The target was a TetR/AcrR family transcriptional regulator C-terminal ligand-binding domain-containing protein.

Target sequence: MPDGGTYEADLRAFLAATFALGSRPQVVELLRALMAEAQINAAFGERFRETFLAQRRAALGTIVERAVARGELPSGLTSQTVIDIVFGTLWYRVLAAHRPVDQALIDELVTVLTTRRQS

Starting minibinder sequence: QSFSEKAIRSNKKIKKKAKKIFDEVDEDFIEDIIILAELAISLIKLRMERIKRENEEEGGDGSEELEEEEEIIEELEALLEELEEAA

Folding the sequences together gives this model.
Amino acid sequence: MPDGGTYEADLRAFLAATFALGSRPQVVELLRALMAEAQINAAFGERFRETFLAQRRAALGTIVERAVARGELPSGLTSQTVIDIVFGTLWYRVLAAHRPVDQALIDELVTVLTTRRQS
Amino acid sequence: QSFSEKAIRSNKKIKKKAKKIFDEVDEDFIEDIIILAELAISLIKLRMERIKRENEEEGGDGSEELEEEEEIIEELEALLEELEEAA
Repeated sequence: MPDGGTYEADLRAFLAATFALGSRPQVVELLRALMAEAQINAAFGERFRETFLAQRRAALGTIVERAVARGELPSGLTSQTVIDIVFGTLWYRVLAAHRPVDQALIDELVTVLTTRRQS
Repeated sequence: QSFSEKAIRSNKKIKKKAKKIFDEVDEDFIEDIIILAELAISLIKLRMERIKRENEEEGGDGSEELEEEEEIIEELEALLEELEEAA
């Protein structure tokens, strides 16, 4: 069995850091305001996507690319899908559900995204 | 309320806590906070442009509100300079 704790540890650390920032009420309110303007102002939306969103995606992308190189990414998952699941869940919690991103969510995401399927 | 008015309330709340929030964020978040501050400034400037346009079209007086928004921008720009020197 490979020592595969590196992908799981990196993913858990990324989620913990990213969700800690996104769980503060004042940051959440700013994020909602930014996303709302992004939907109605094309130039602002492009800037928001190309700076803040792209930086967060690139940070996760680095983790996932290393996991692929080490053979640690579960079969059936692409790098793009991992990234979409993480940020899709975050934005759903922030924008639609208004539910906190918390440790329980982190644990479940890590489990889903690191569990290898046996053949 | 319009999206602009909701953004105004959000910006004022962020102003009241901006320095405390950003000062308490560890080094791992400095680049994210820089980008968020730049985006917040951009959002506030867009709101100020809407206020100016509405005042010209309707004859309203929004000068006190515009001064508050300028103060928020100045505080965020000063914070940006501190963060960029620390990064």

All structures and effects on binding described here were computed, and none was measured.

The first round introduced K17L and E24T, and with these mutations made, binding to the target would probably be improved. Both lay in the binder's first helix. Lys17 had rested against target Gln26 alone, whereas Leu17 also reached target Glu29 and Leu30, plausibly covering more nonpolar surface. Glu24 had only grazed target Arg24, while Thr24 formed a backbone hydrogen bond with it. Some packing was lost elsewhere, including that of binder Phe3 on target Ile40. The gain could not be assigned to either mutation alone, and both entered the running best.

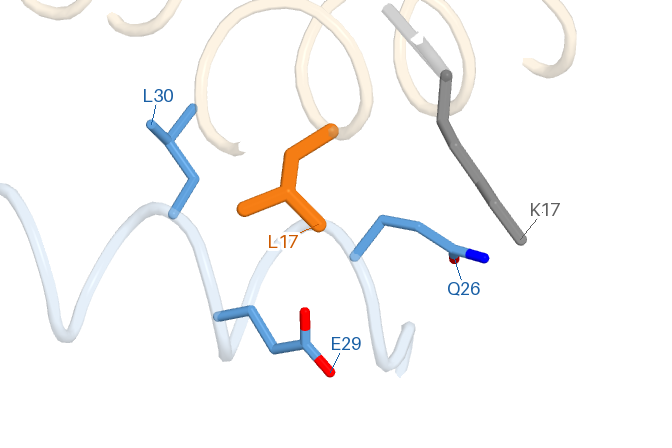
K17L beside target Gln26, Glu29 and Leu30, with the earlier binder overlaid on the new pose, the old side chain in gray, the new one in orange and target residues in blue. These views use one predicted model apiece and draw its polar contacts as dashes; the text goes by what most predictions agree on, which may be fewer bonds.

It was L17V and E31N that the second round examined, and predicted binding worsened. Val17 gave up the leucine's contacts with target Gln26, Glu29 and Leu30 and merely brushed Val27. In the binder's second helix, Asn31 lost the glancing contact that Glu31 had made with target Gln55. Valine is shorter than leucine and branches at the β-carbon, which helices accommodate less readily, so both reach and helix stability may have suffered. The running best was retained.

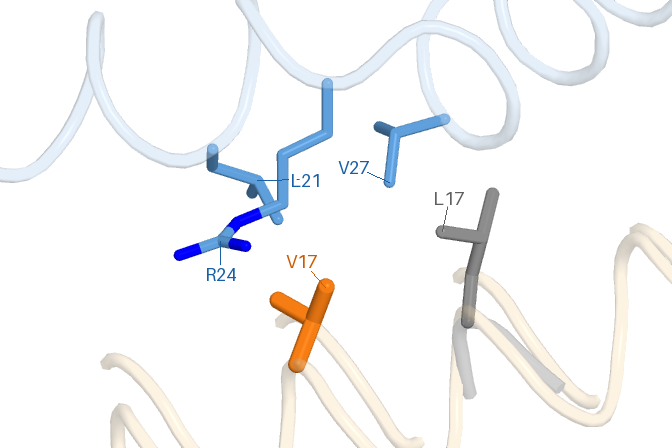
L17V near target Leu21, Arg24 and Val27, with the earlier binder overlaid on the new pose.

Adding L36W and E38K in the third round was expected to make binding far weaker. Binder Leu36, in the second helix, had lain against target Phe52. Trp36 touched target Leu34, Phe44, Arg47, Phe48 and Phe52, but the binder now sat differently, and Lys38 lost the faint contact of Glu38 with target Arg47. The indole was perhaps too large for the original arrangement, and a positive charge near that arginine may have added to the cost. Neither mutation was kept.

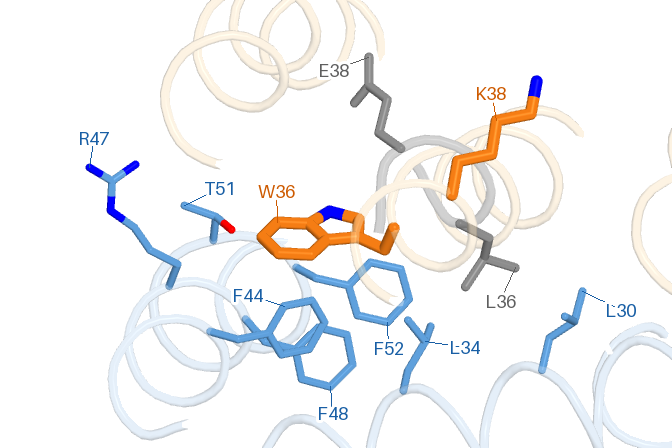
L36W and E38K with target residues including Leu34, Phe44, Arg47, Phe48 and Phe52.

For the fourth round's variant, carrying K13F, I33L, I35V and L39D, predicted affinity stayed about level with the running best. The binder again shifted on the target. Leu39 had lain among target Leu34, Arg47 and Phe48, whereas Asp39 met Phe44 and formed a salt bridge with Arg47. Val35 lost the isoleucine's hold on target Thr51 and Phe52, while binder position 33, formerly marginal, now engaged target Leu30, Leu31 and Phe52. Phe13 met target Gly4, whereas the lysine had skimmed target Glu29. Gains and losses may have cancelled, and the variant was not adopted.

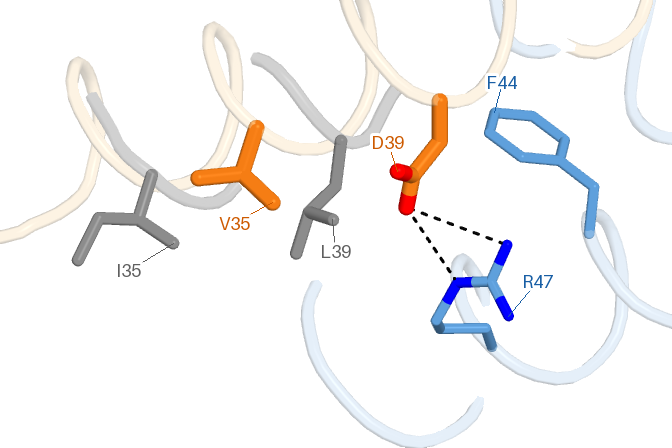
L39D and I35V with target Phe44 and Arg47, the earlier binder overlaid on the new pose.

If the fifth round's K20T, D32Y, L46H and R50V were made, binding would probably be severely compromised. No reliable bound arrangement emerged, so only the former contacts could be described. Binder Lys20 had touched target Gln26, and binder Leu46 had lain against target Glu37, Asn41 and Phe44. Binder Asp32 and Arg50 had formed salt bridges with target Arg56 and Glu37, respectively. Disturbing so much of the interface at once may have been responsible, and all four mutations were discarded.

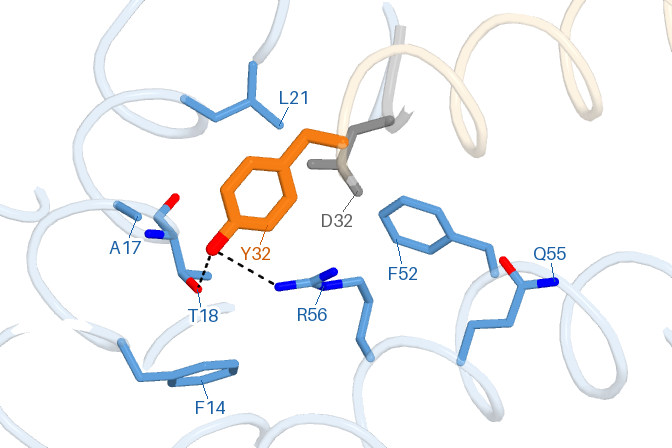
D32Y with target residues including Leu21, Phe52, Gln55 and Arg56.

The sixth round concerned L36M and L39H, with which computed binding worsened greatly. Again the binder could not be placed with confidence. Its Leu36 had contacted target Phe52, and its Leu39 target Leu34, Arg47 and Phe48. A flexible methionine and a more polar histidine may have matched this largely hydrophobic surface poorly, and the running best kept both leucines.

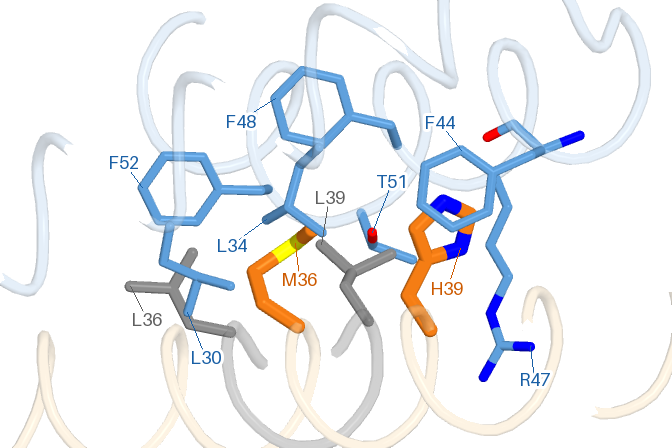
L36M and L39H overlaid on the earlier design's pose, with target residues including Leu34, Arg47, Phe48 and Phe52.

Introducing L36F and R47K in the seventh round was predicted to make binding much weaker. Phe36 preserved the leucine's contact with target Phe52 and added Val27, Leu30, Leu31 and Leu34. Binder Arg47 had lightly touched target Glu37, and the lysine made no lasting contact. The contacts alone did not explain so large a loss, although a rigid ring may have crowded a space that suited leucine. The pair was set aside.

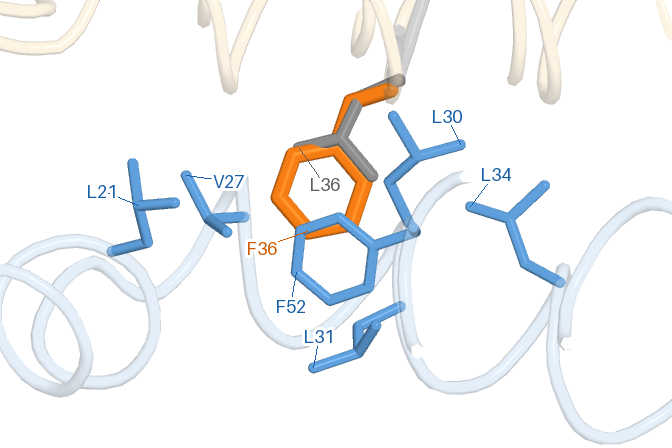
L36F among target Leu21, Val27, Leu30, Leu31, Leu34 and Phe52.

For the L36M and A40F variant of the eighth round, modelled affinity fell far below that of the running best. Met36 contacted target Phe52 as leucine had, and Phe40 reached target Leu34 in addition to the Leu30 touched by Ala40. No lost contact accounted for the result. Position 40 may have had little room for a ring, but L36M had now appeared in both this and an earlier steep decline and could equally have been the cause. Neither was carried forward.

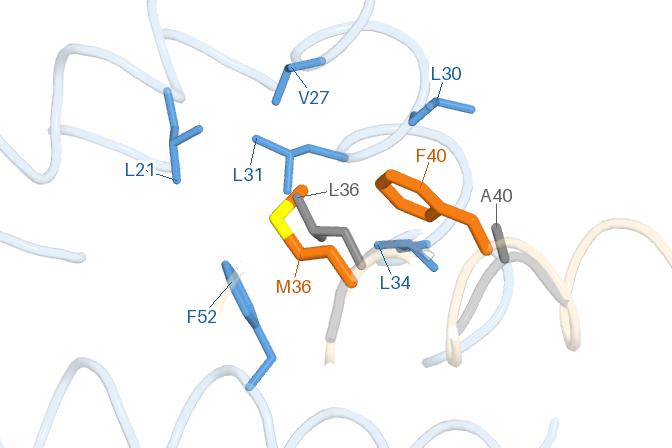
L36M and A40F with target residues including Leu30, Leu34 and Phe52.

Were L17I, F29Y, A40G and L46N made, as in the ninth round, binding would probably be greatly impaired. Ile17 lost target Leu30, and Tyr29 lost target Ala17 while keeping Ala20 and Leu21. Gly40 also gave up target Leu30, and Asn46 only skimmed target Asn41 and Phe44, against which leucine had packed. Binder Leu43 did gain target Leu34. Thinner nonpolar packing and residues less inclined to form helices offered a likely explanation, and the running best stood.

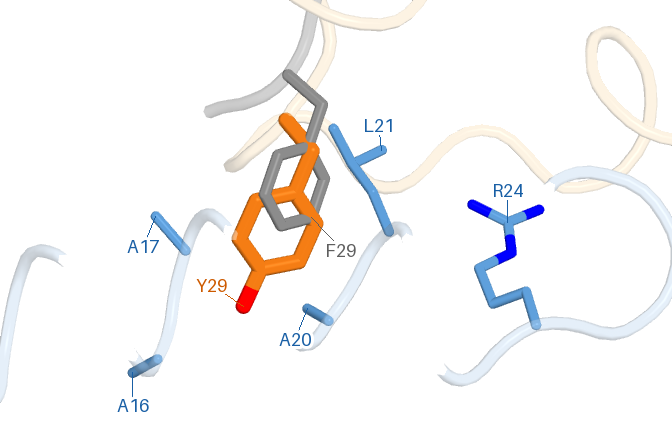
F29Y beside target Ala16, Ala17, Ala20, Leu21 and Arg24.

It was F29L and S42G that were assessed in the tenth round, and predicted binding held about steady. Binder Phe29 had covered target Ala17, Ala20 and Leu21, of which Leu29 retained only Leu21. Gly42 lost the serine's hydrogen bond to target Arg47, while binder Ile14 gained contact with target Leu30. Neither the ring nor the hydroxyl therefore appeared essential, though the mutations were not adopted.

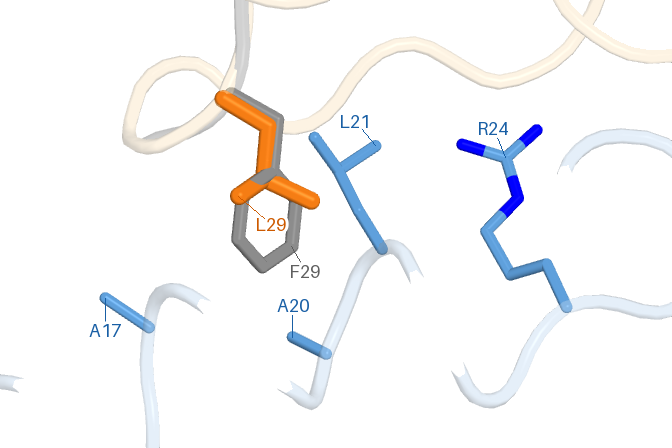
F29L beside target Ala17, Ala20, Leu21 and Arg24.

Adding F29E and S42Y in the eleventh round was expected to make binding tighter. Binder Glu29 left target Ala17 and Ala20 but still lay against Leu21, and it formed a salt bridge with target Arg24. Tyr42 exchanged the serine's hydrogen bond for packing against target Phe44 and Arg47, as suits a ring that can lie against both aromatic and guanidinium groups. Nearby, binder Leu39 traded target Leu34 for Phe44, and binder Leu46 lost target Glu37. The charge pair, the ring or both may have supplied the gain, and this variant became the running best.

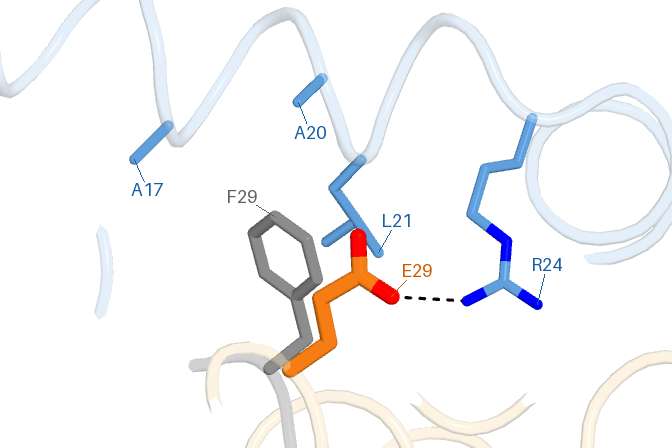
F29E beside target Ala17, Ala20, Leu21 and Arg24.

For the twelfth round's variant, with N11S, A18L, E65I and L83A, computed affinity rose relative to the running best. Ala18 in the binder's first helix had made no persistent contact, whereas Leu18 reached target Leu30. Binder Leu36 also regained that residue, and binder Ile21 recovered a backbone hydrogen bond to target Arg24. Fuller burial of target Leu30 was a plausible cause. Binder position 11 and third-helix positions 65 and 83 had no stable contact before or after, but could have acted through the fold. All four mutations were carried forward.

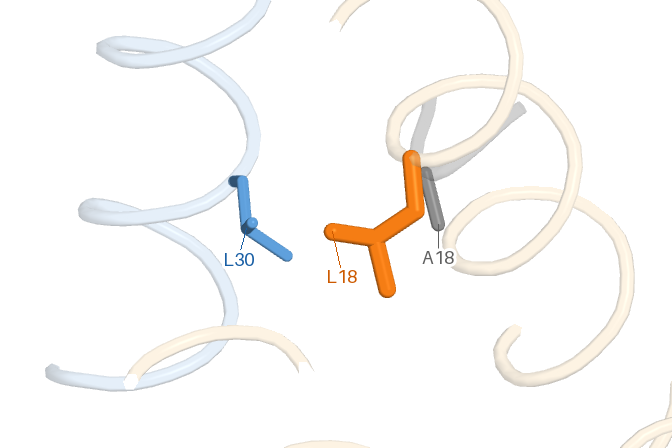
A18L beside target Leu30.

If L17T and L39Y were made, as in the thirteenth round, binding would probably be compromised. Tyr39 kept the leucine's contacts with target Phe44, Arg47 and Phe48, added Leu34 and Phe52, and hydrogen-bonded to Thr51 and the Phe52 backbone. Thr17, however, held only target Gln26, losing Glu29 and Leu30. Binder Ile14 also left target Leu30, and binder Ile21 lost its hydrogen bond to target Arg24. A loosened first helix, whether due to the β-branched threonine or the bulky tyrosine, may have outweighed the new contacts. The running best was unchanged.

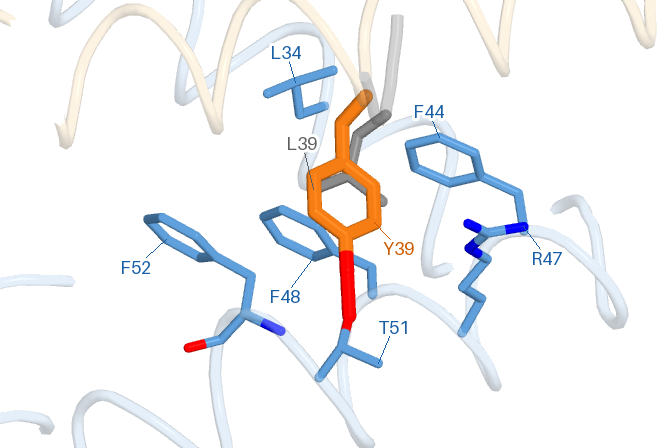
L39Y among target Leu34, Phe44, Arg47, Phe48, Thr51 and Phe52.

The fourteenth round concerned K20M and D32N, with which modelled binding remained much the same. Met20 lay against target Gln26 just as lysine had, suggesting that this contact did not require a charge. Asn32 kept target Leu21 but lost the aspartate's salt bridge with target Arg56, which therefore seemed dispensable unless the methionine compensated for it. Neither mutation was retained.

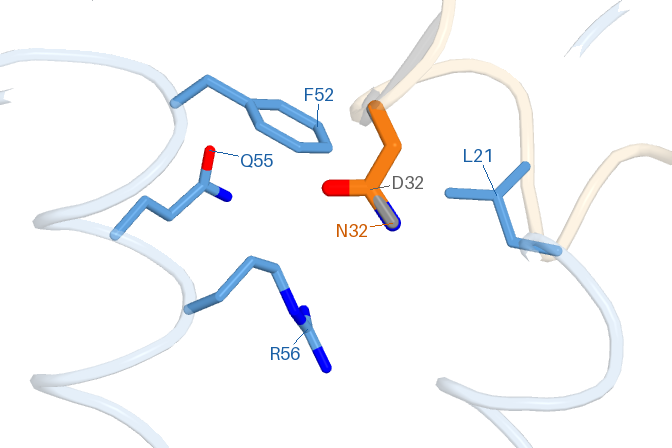
D32N with target Leu21, Phe52, Gln55 and Arg56.

Introducing L17F and D32S in the fifteenth round was predicted to make little difference to binding. Phe17 kept target Gln26 and Glu29 but not Leu30, and Ser32 replaced the salt bridge to target Arg56 with a hydrogen bond. Binder Ile35 gained target Gln55, while binder Lys13 lost its salt bridge to target Glu29. Loss of the Leu30 contact thus seemed insufficient to explain the earlier declines involving binder position 17, all of which had placed a β-branched residue there. The running best was kept.

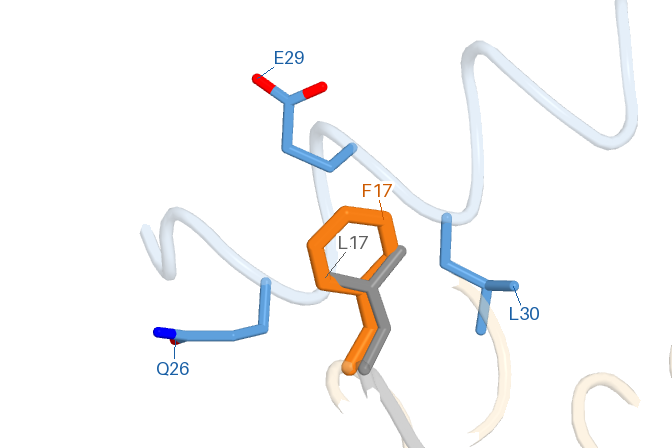
L17F beside target Gln26, Glu29 and Leu30.

For the I21Q and L36V variant of the sixteenth round, predicted affinity fell sharply. Gln21 still hydrogen-bonded to target Arg24 but lost the isoleucine's packing against target Gln26, Val27 and Leu30. The shorter Val36 kept target Leu30 and Phe52 but no longer reached Leu31. Binder Leu17 also parted from target Glu29, and binder Glu29 from target Leu21. Both helices had surrendered nonpolar contact in the same region, which probably underlay the decline, and the mutations were discarded.

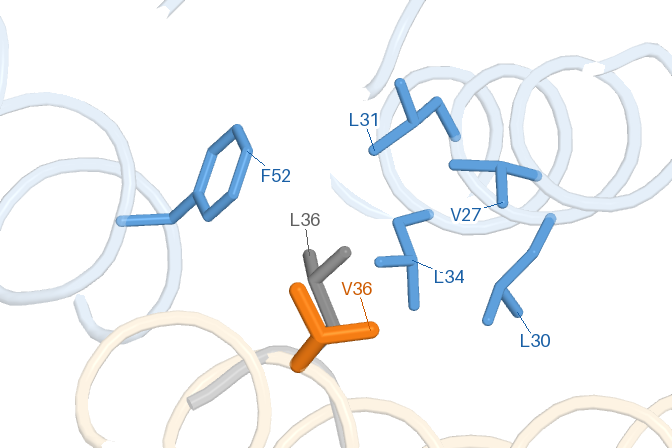
L36V among target Val27, Leu30, Leu31, Leu34 and Phe52.

The best design overall was that of the twelfth round, which carried N11S, K17L, A18L, E24T, F29E, S42Y, E65I and L83A. It was predicted to bind far better than the starting design, and its interface was modelled with confidence.

Final sequence: QSFSEKAIRSSKKIKKLLKKIFDTVDEDEIEDIIILAELAIYLIKLRMERIKRENEEEGGDGSEILEEEEEIIEELEALLEEAEEAA

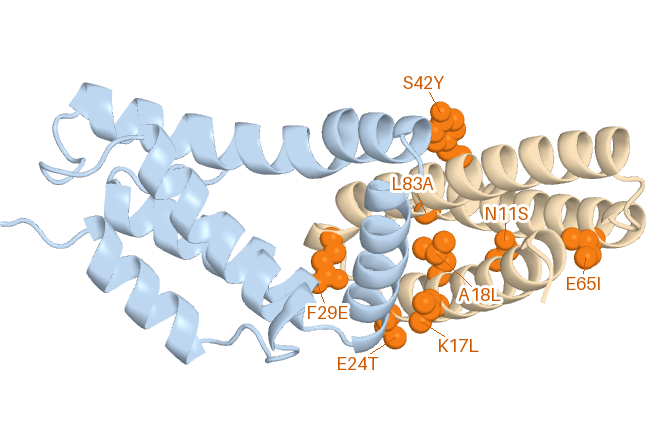
The whole final complex, with the target in pale blue, the binder in pale orange and side chains that differ from the starting design as orange spheres.

The predictions favored a binder that covered the target's hydrophobic surface with two helices. On the first, aliphatic Ile14, Leu17, Leu18 and Ile21 gathered around target Leu30. On the second, Ile35 and Leu36 met target Phe52, while Leu39, Leu43, Leu46 and the aromatic Tyr42 surrounded target Phe44. Complementary polar groups bordered this core: binder Thr24 and Glu29 paired with target Arg24, binder Lys13 with target Glu29, binder Arg47 with target Glu37, and binder Asp32 with target Arg56, although small neutral polar residues appeared acceptable at position 32.

Because mutations always came in groups, the cautions remained inferences. The predictions most consistently favored keeping leucine at binder position 36, since every variant that replaced it fared far worse, whether the substitute was larger, smaller or more flexible. They also argued against β-branched residues at 17, a polar residue at 21, and glycine or a bulky ring in place of Ala40. Leucine was the safest choice at 39, where aspartate was tolerated only in a rearranged complex. Overall, they favored adding nonpolar coverage and matched charges around the existing core over enlarging its central side chains.